Q: How does a binder grip a site where greasy side chains lie among small glycines and serines, with acidic groups close by? That is the problem posed by an ArnR1-like winged helix-turn-helix domain-containing protein from Candidatus Methanomassiliicoccus intestinalis.

The target: MTETYFDRLVKDVLLVINNHPGCCSYTDLLDYAGSKNISEGGLGSVLSHLSLMEFVTVSEKTVYKITAKGTMHLRKCRALPDNQTKLDFLEGL

The starting design, an 80-residue minibinder: SLSRSQQARRIEASFHRRGFEAEFAGASDAEIKRIIRDTIRKLRAIGAYDEADAFIDYLASDASKHNDSTRRAIERVLSD

A: It has to cover the nonpolar groups while leaving the polar ones a partner or access to water. The structures and binding effects here are all model predictions, and experiments might show something different.

Q: Each swap is made in the binder, on the best version so far, the working design. What happens in trial 1, with H16->N and F20->V?

A: Both sit in helix 1. H16 rests against target S45 and S48, and F20 nestles among target Y5, F6, L9, G42, S45 and V46. Predicted affinity falls sharply, and the swaps are dropped. No reliable binding mode emerges. Valine is probably too short to fill the ring's place, though either swap could be responsible.

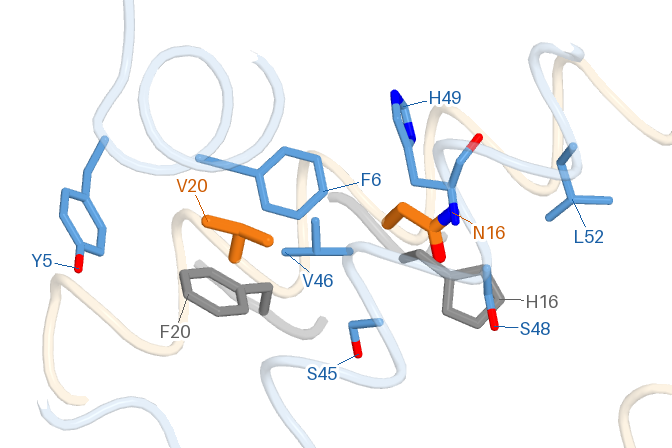
F20->V and H16->N are overlaid on the earlier pose, with old side chains gray, new ones orange, and target residues, including Y5, F6, S45 and S48, blue. Each close-up shows one of several predicted models, with close polar atoms joined by dashes; some don't hold up in repeat predictions, and the text doesn't count them.

Q: What about trial 2, with E12->M, H16->Q, F20->W and H66->R?

A: Besides the H16 and F20 contacts, this involves E12 of helix 1, against target L52, and the loop residue H66, against target G41. The set is computed to be strongly unfavorable and is discarded. The binder cannot be placed with confidence. Tryptophan may be too bulky, but its effect is not isolated.

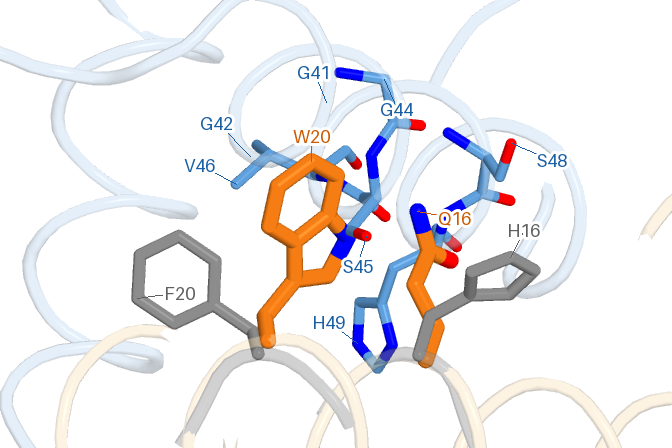
F20->W and H16->Q are laid onto the earlier pose near target G42, S45, V46 and S48.

Q: Trial 3 is Y58->Q. What does that do?

A: Y58, in helix 3, only grazes target S48. Predicted affinity holds level, so tyrosine stays. Glutamine makes no lasting contact, suggesting that the ring adds little here.

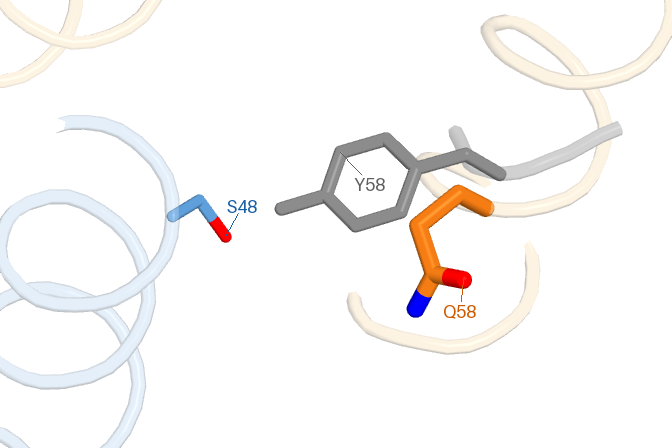
Y58->Q is shown beside target S48.

Q: And H16->K, in trial 4?

A: This replaces the histidine lying against target S45 and S48. Predicted affinity decreases steeply, and H16 is retained. There is no dependable pose to inspect, but a long, charged side chain plausibly fits badly so close to the target helix.

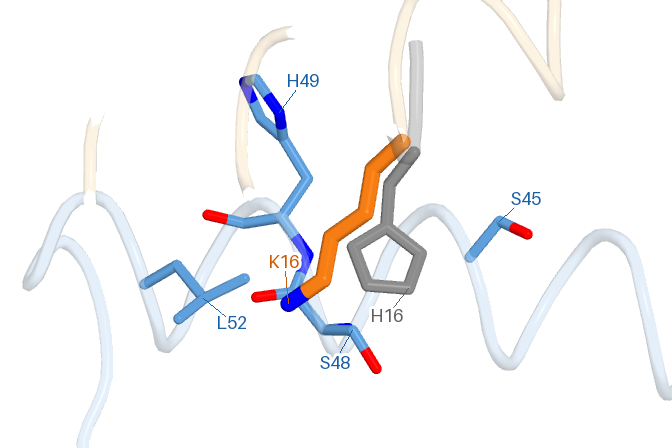
H16->K is superimposed on the earlier pose beside target S45, S48, H49 and L52.

Q: Trial 5 pairs R9->K with R71->K. How do they fare?

A: R9, in helix 1, leans on target L52, hydrogen-bonds to the backbone of target S51 and L52, and forms a salt bridge with target E54. R71, in helix 4, has no stable contact. Predicted affinity rises, and both swaps enter the working design. K9 keeps the packing and salt bridge without the backbone bonds, while binder H66 loses its contact with target G41. These contacts do not explain the gain, and neither lysine can be credited alone.

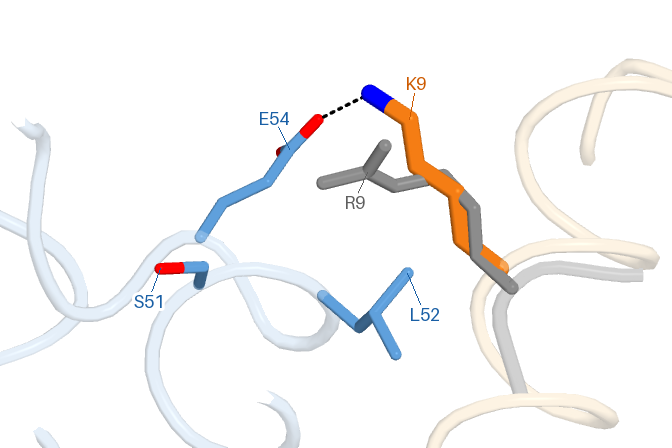
R9->K appears with target S51, L52 and E54.

Q: What comes of R10->S, A13->Q, F20->Y and E21->Q in trial 6?

A: All lie in helix 1. R10 touches target M53, and A13 meets target L52 and M53, with a backbone hydrogen bond to target H49. F20 fills its largely nonpolar pocket, and E21 touches target F6. A large fall in predicted affinity rules the set out. No convincing complex is modelled. Burying the tyrosine hydroxyl could be costly, although the other swaps may matter as much.

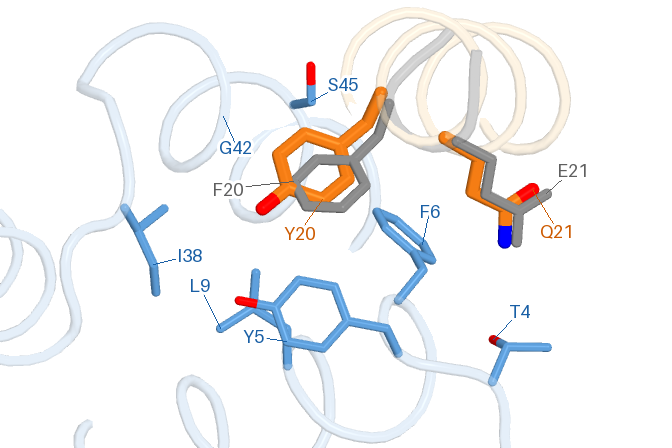
F20->Y and E21->Q are overlaid on the earlier pose near target T4, Y5, F6 and L9.

Q: Trial 7 brings A13->L, H16->T, F24->H and D29->E. What follows?

A: A13 adjoins target H49, L52 and M53, H16 meets target S45 and S48, and F24, also in helix 1, lies against target Y5. D29, in helix 2, has no regular target partner. Predicted affinity increases, and all four are carried forward.

L13 packs against target H49, L52 and M53. T16 contacts target S48 and hydrogen-bonds to target H49, while H24 stays on target Y5. Elsewhere, binder F20 reaches target I38, binder K65 gains contact with target E40 and a backbone-to-backbone hydrogen bond with target G41, and binder R10 leaves target M53. Fuller nonpolar coverage by leucine and a compact polar partner in threonine may both help, but their shares are unknown.

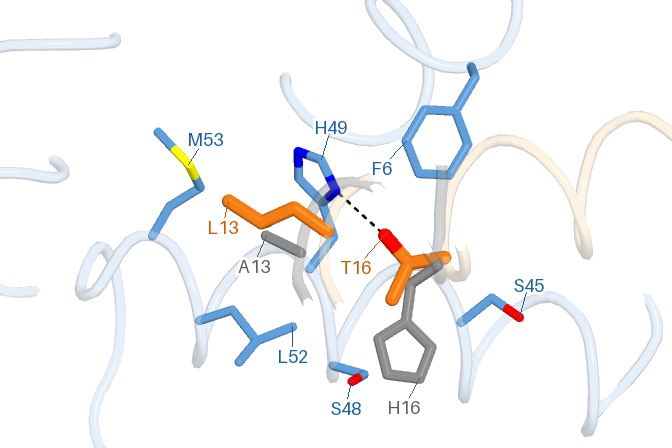
H16->T and A13->L are shown with target S48, H49, L52 and M53.

Q: How does E23->L do in trial 8?

A: E23, in helix 1, just brushes target S39 and G42. The swap is computed to be highly unfavorable, so glutamate remains. Leucine settles against target G41 and binder Y58 gains a hydrogen bond to target S48, but binder K9 loses its packing with target L52, as does binder F20 with target I38. A nonpolar group here may shift the helix out of its better seating.

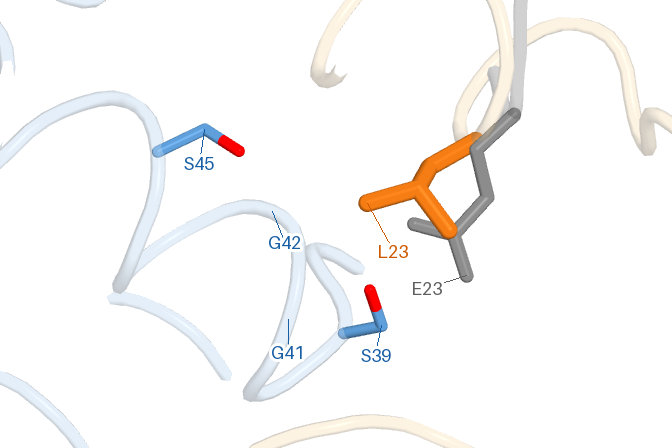
E23->L is drawn near target S39, G41, G42 and S45.

Q: What does H66->F do in trial 9?

A: In the current working design, this loop histidine again rests on target G41. Predicted affinity rises, and the swap is adopted. F66 covers the same glycine, binder E23 gains a hydrogen bond to target S39, and binder F20 loses touch with target S45. Glycine leaves the backbone exposed, and a less polar ring may cover it at a lower cost in shed water.

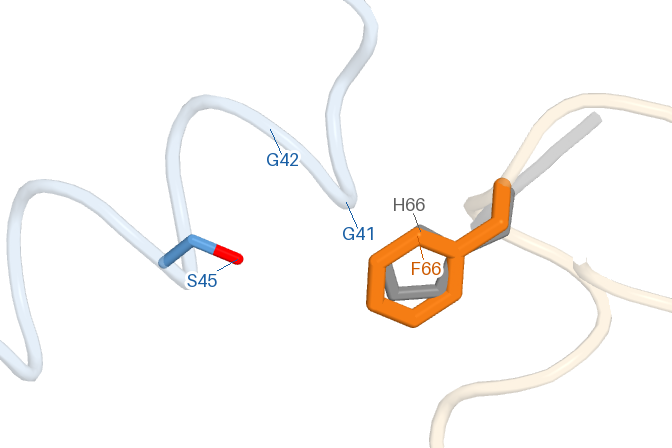
H66->F appears beside target G41, G42 and S45.

Q: And trial 10, with A45->G and D80->E?

A: Neither A45 in helix 2 nor D80 at the chain's end steadily touches the target. Predicted affinity is essentially unchanged, and neither swap is kept. The replacements also stay out of the interface, which probably explains it.

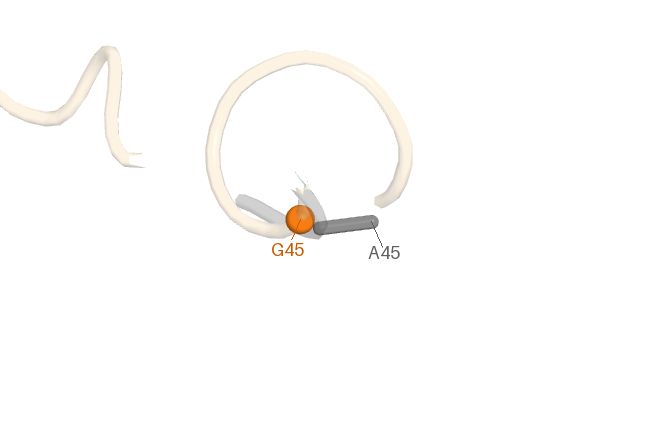
A45->G is shown with no target residue near enough to draw.

Q: Trial 11 is E12->L. What is the result?

A: E12 lies against target L52. Predicted affinity stays about the same, so E12 remains. Leucine only skims that residue, so its greasier side chain apparently finds little to bury.

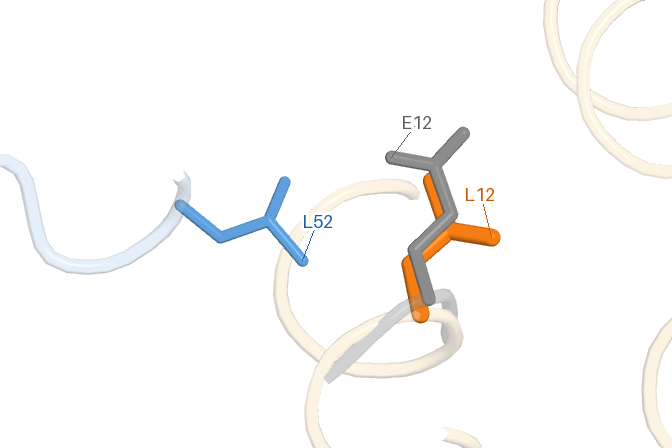
E12->L is drawn with target L52.

Q: What about Q6->E and E23->D in trial 12?

A: Q6, early in helix 1, has no persistent contact, while E23 hydrogen-bonds to target S39. The pair is computed to be neutral and is left out. E6 finds no partner, and D23 preserves the bond. Set beside the leucine result, this suggests that polar character matters more than length at binder position 23.

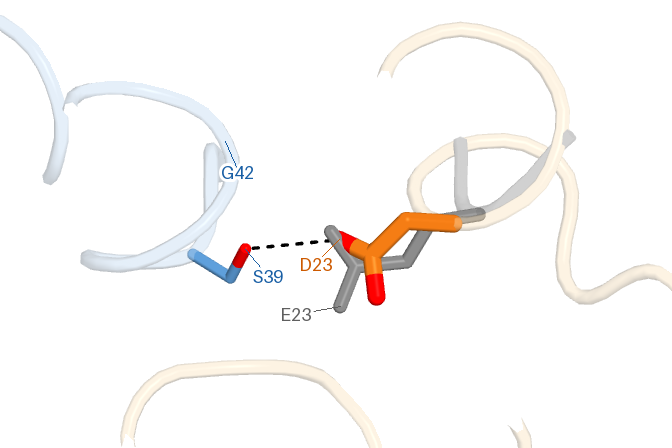
E23->D appears near target S39 and G42.

Q: What happens with A52->L in trial 13?

A: Binder A52 sits in helix 3 with no sustained target contact. Predicted affinity falls a long way, and alanine is retained. Leucine does not engage the target either, so the contacts offer no explanation. The larger side chain might disturb packing between the binder's own helices.

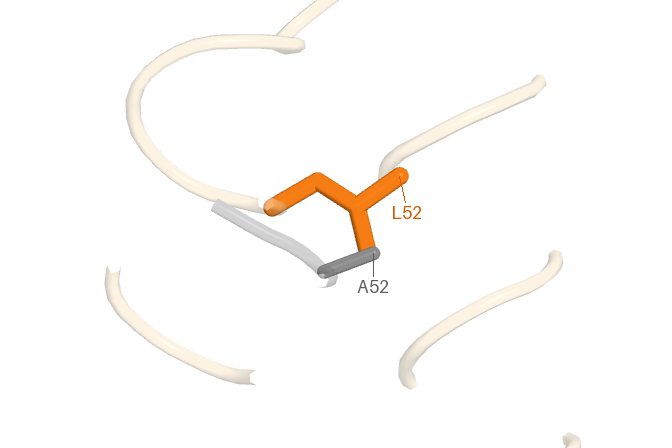
A52->L is shown without any target residue in drawing range.

Q: Trial 14 combines E12->D, L13->E, R17->N and F20->S. How does that go?

A: E12 touches target L52, and L13 covers target H49, L52 and M53. R17, on the same helix, hydrogen-bonds to target T4, lies against target F6 and forms a salt bridge with target D7. F20 sits among target Y5, F6, L9, I38, G42 and V46. Predicted affinity decreases greatly, and the set is rejected. The binder has no clear placement, probably because nonpolar anchors and a charge pair are removed together.

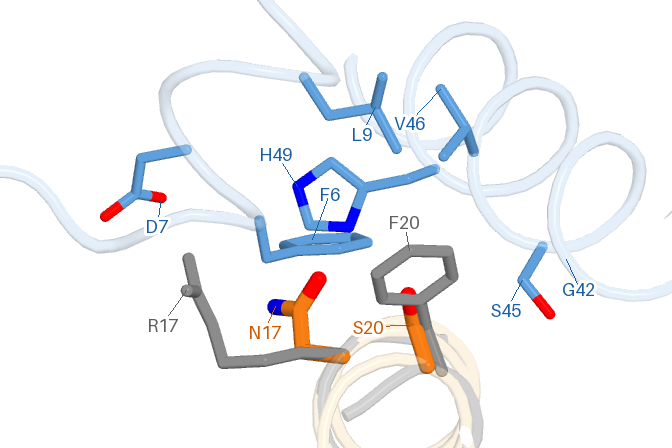
F20->S and R17->N are laid onto the earlier pose near target F6, D7, L9 and V46.

Q: And S5->A with I32->A, in trial 15?

A: S5 in helix 1 and I32 in helix 2 both lack steady target partners. Predicted affinity hardly moves, and the working design stands. Neither alanine gains a contact, consistent with positions outside the binding face.

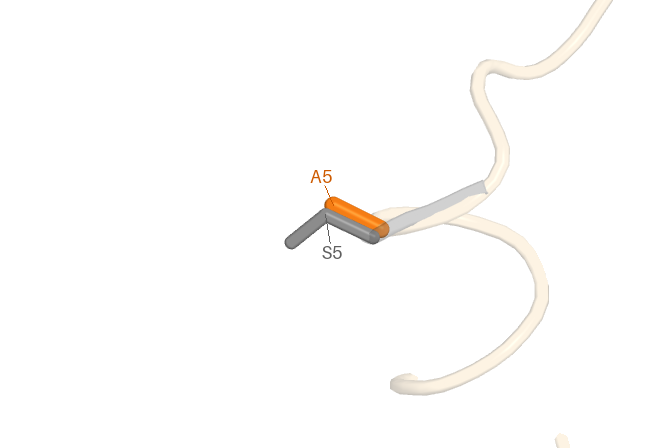
S5->A is pictured with no target residue close enough to include.

Q: Trial 16 has L13->F, E21->K, Y58->I and F66->Y. What is predicted?

A: L13 lies on target H49, L52 and M53, and F66 on target G41. E21 lightly touches target T4 and F6, as Y58 does target G44 and S45. The combination is computed to be very unfavorable and is set aside. No trustworthy pose results. A rigid ring at position 13 may crowd the interface, but the loss cannot be assigned to one swap.

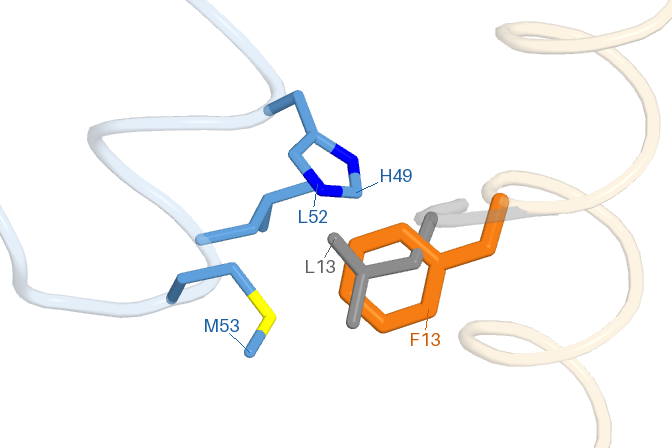
L13->F is shown with target H49, L52 and M53.

Q: What does E51->Q do in trial 17?

A: E51, in helix 3, makes no consistent target contact. There is no real change in predicted affinity, and glutamate stays. Glutamine makes no contact either, so this charge seems unimportant for binding.

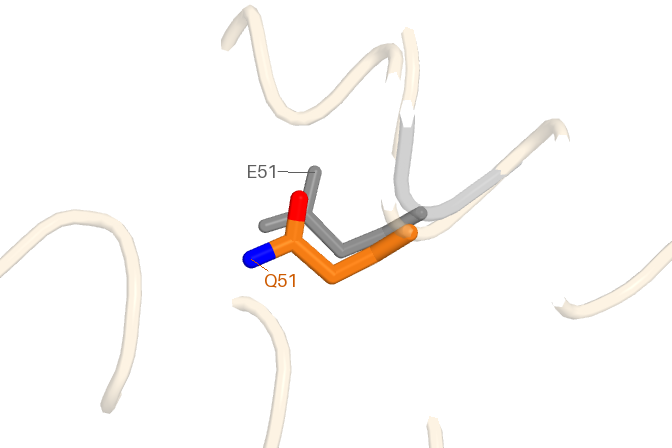
E51->Q appears with no target residue near enough to show.

Q: And K33->M, in trial 18?

A: K33, in helix 2, has no stable hold on the target. Predicted affinity is much the same, so the swap is not taken up. Methionine likewise stays unengaged, which probably accounts for that.

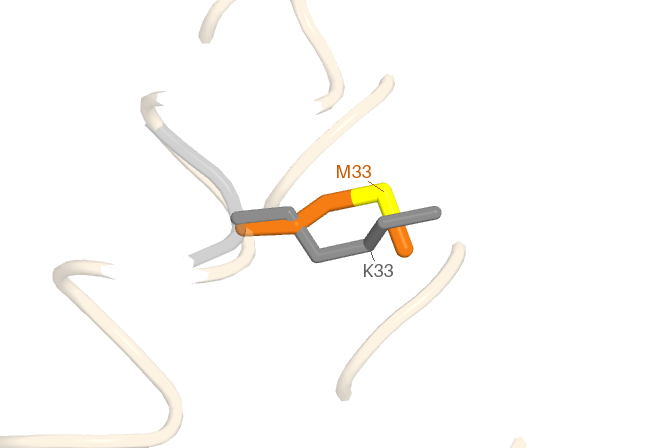
K33->M is drawn with no target residue within range.

Q: Which design is best overall?

A: The working design after trial 9, carrying R9->K, A13->L, H16->T, F24->H, D29->E, H66->F and R71->K. Its predicted affinity is far above that of the start, and its interface is modelled with confidence.

Its sequence: SLSRSQQAKRIELSFTRRGFEAEHAGASEAEIKRIIRDTIRKLRAIGAYDEADAFIDYLASDASKFNDSTKRAIERVLSD

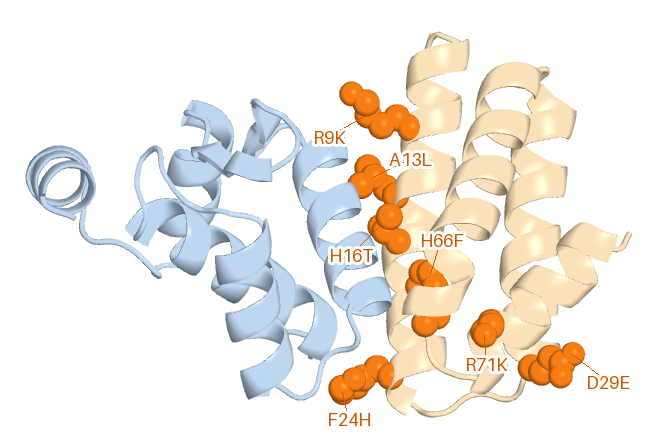
The whole final complex shows the target in pale blue and the binder in pale orange, with side chains that differ from the start as orange spheres.

Q: So what does this target want from a binder?

A: The predictions favor one helix carrying most of the interface, with nonpolar anchors of suitable size: F20 among target Y5, F6, L9, I38, G42 and V46, and L13 against target H49, L52 and M53. Around them they favor polar partners: a compact T16 for target H49, positive K9 and R17 for target E54 and D7 respectively, and either acidic residue at position 23 for target S39. Binder E12 and H24 add packing against target L52 and Y5. Beyond that helix, binder K65 pairs with target E40, and its backbone and the F66 ring both engage target G41.

They argue against lysine at binder position 16 and leucine at 23 or 52, even though position 52 has no steady target contact. Every variant that replaces F20 also loses heavily in predicted affinity, though always alongside other swaps, so keeping that phenylalanine is the cautious choice.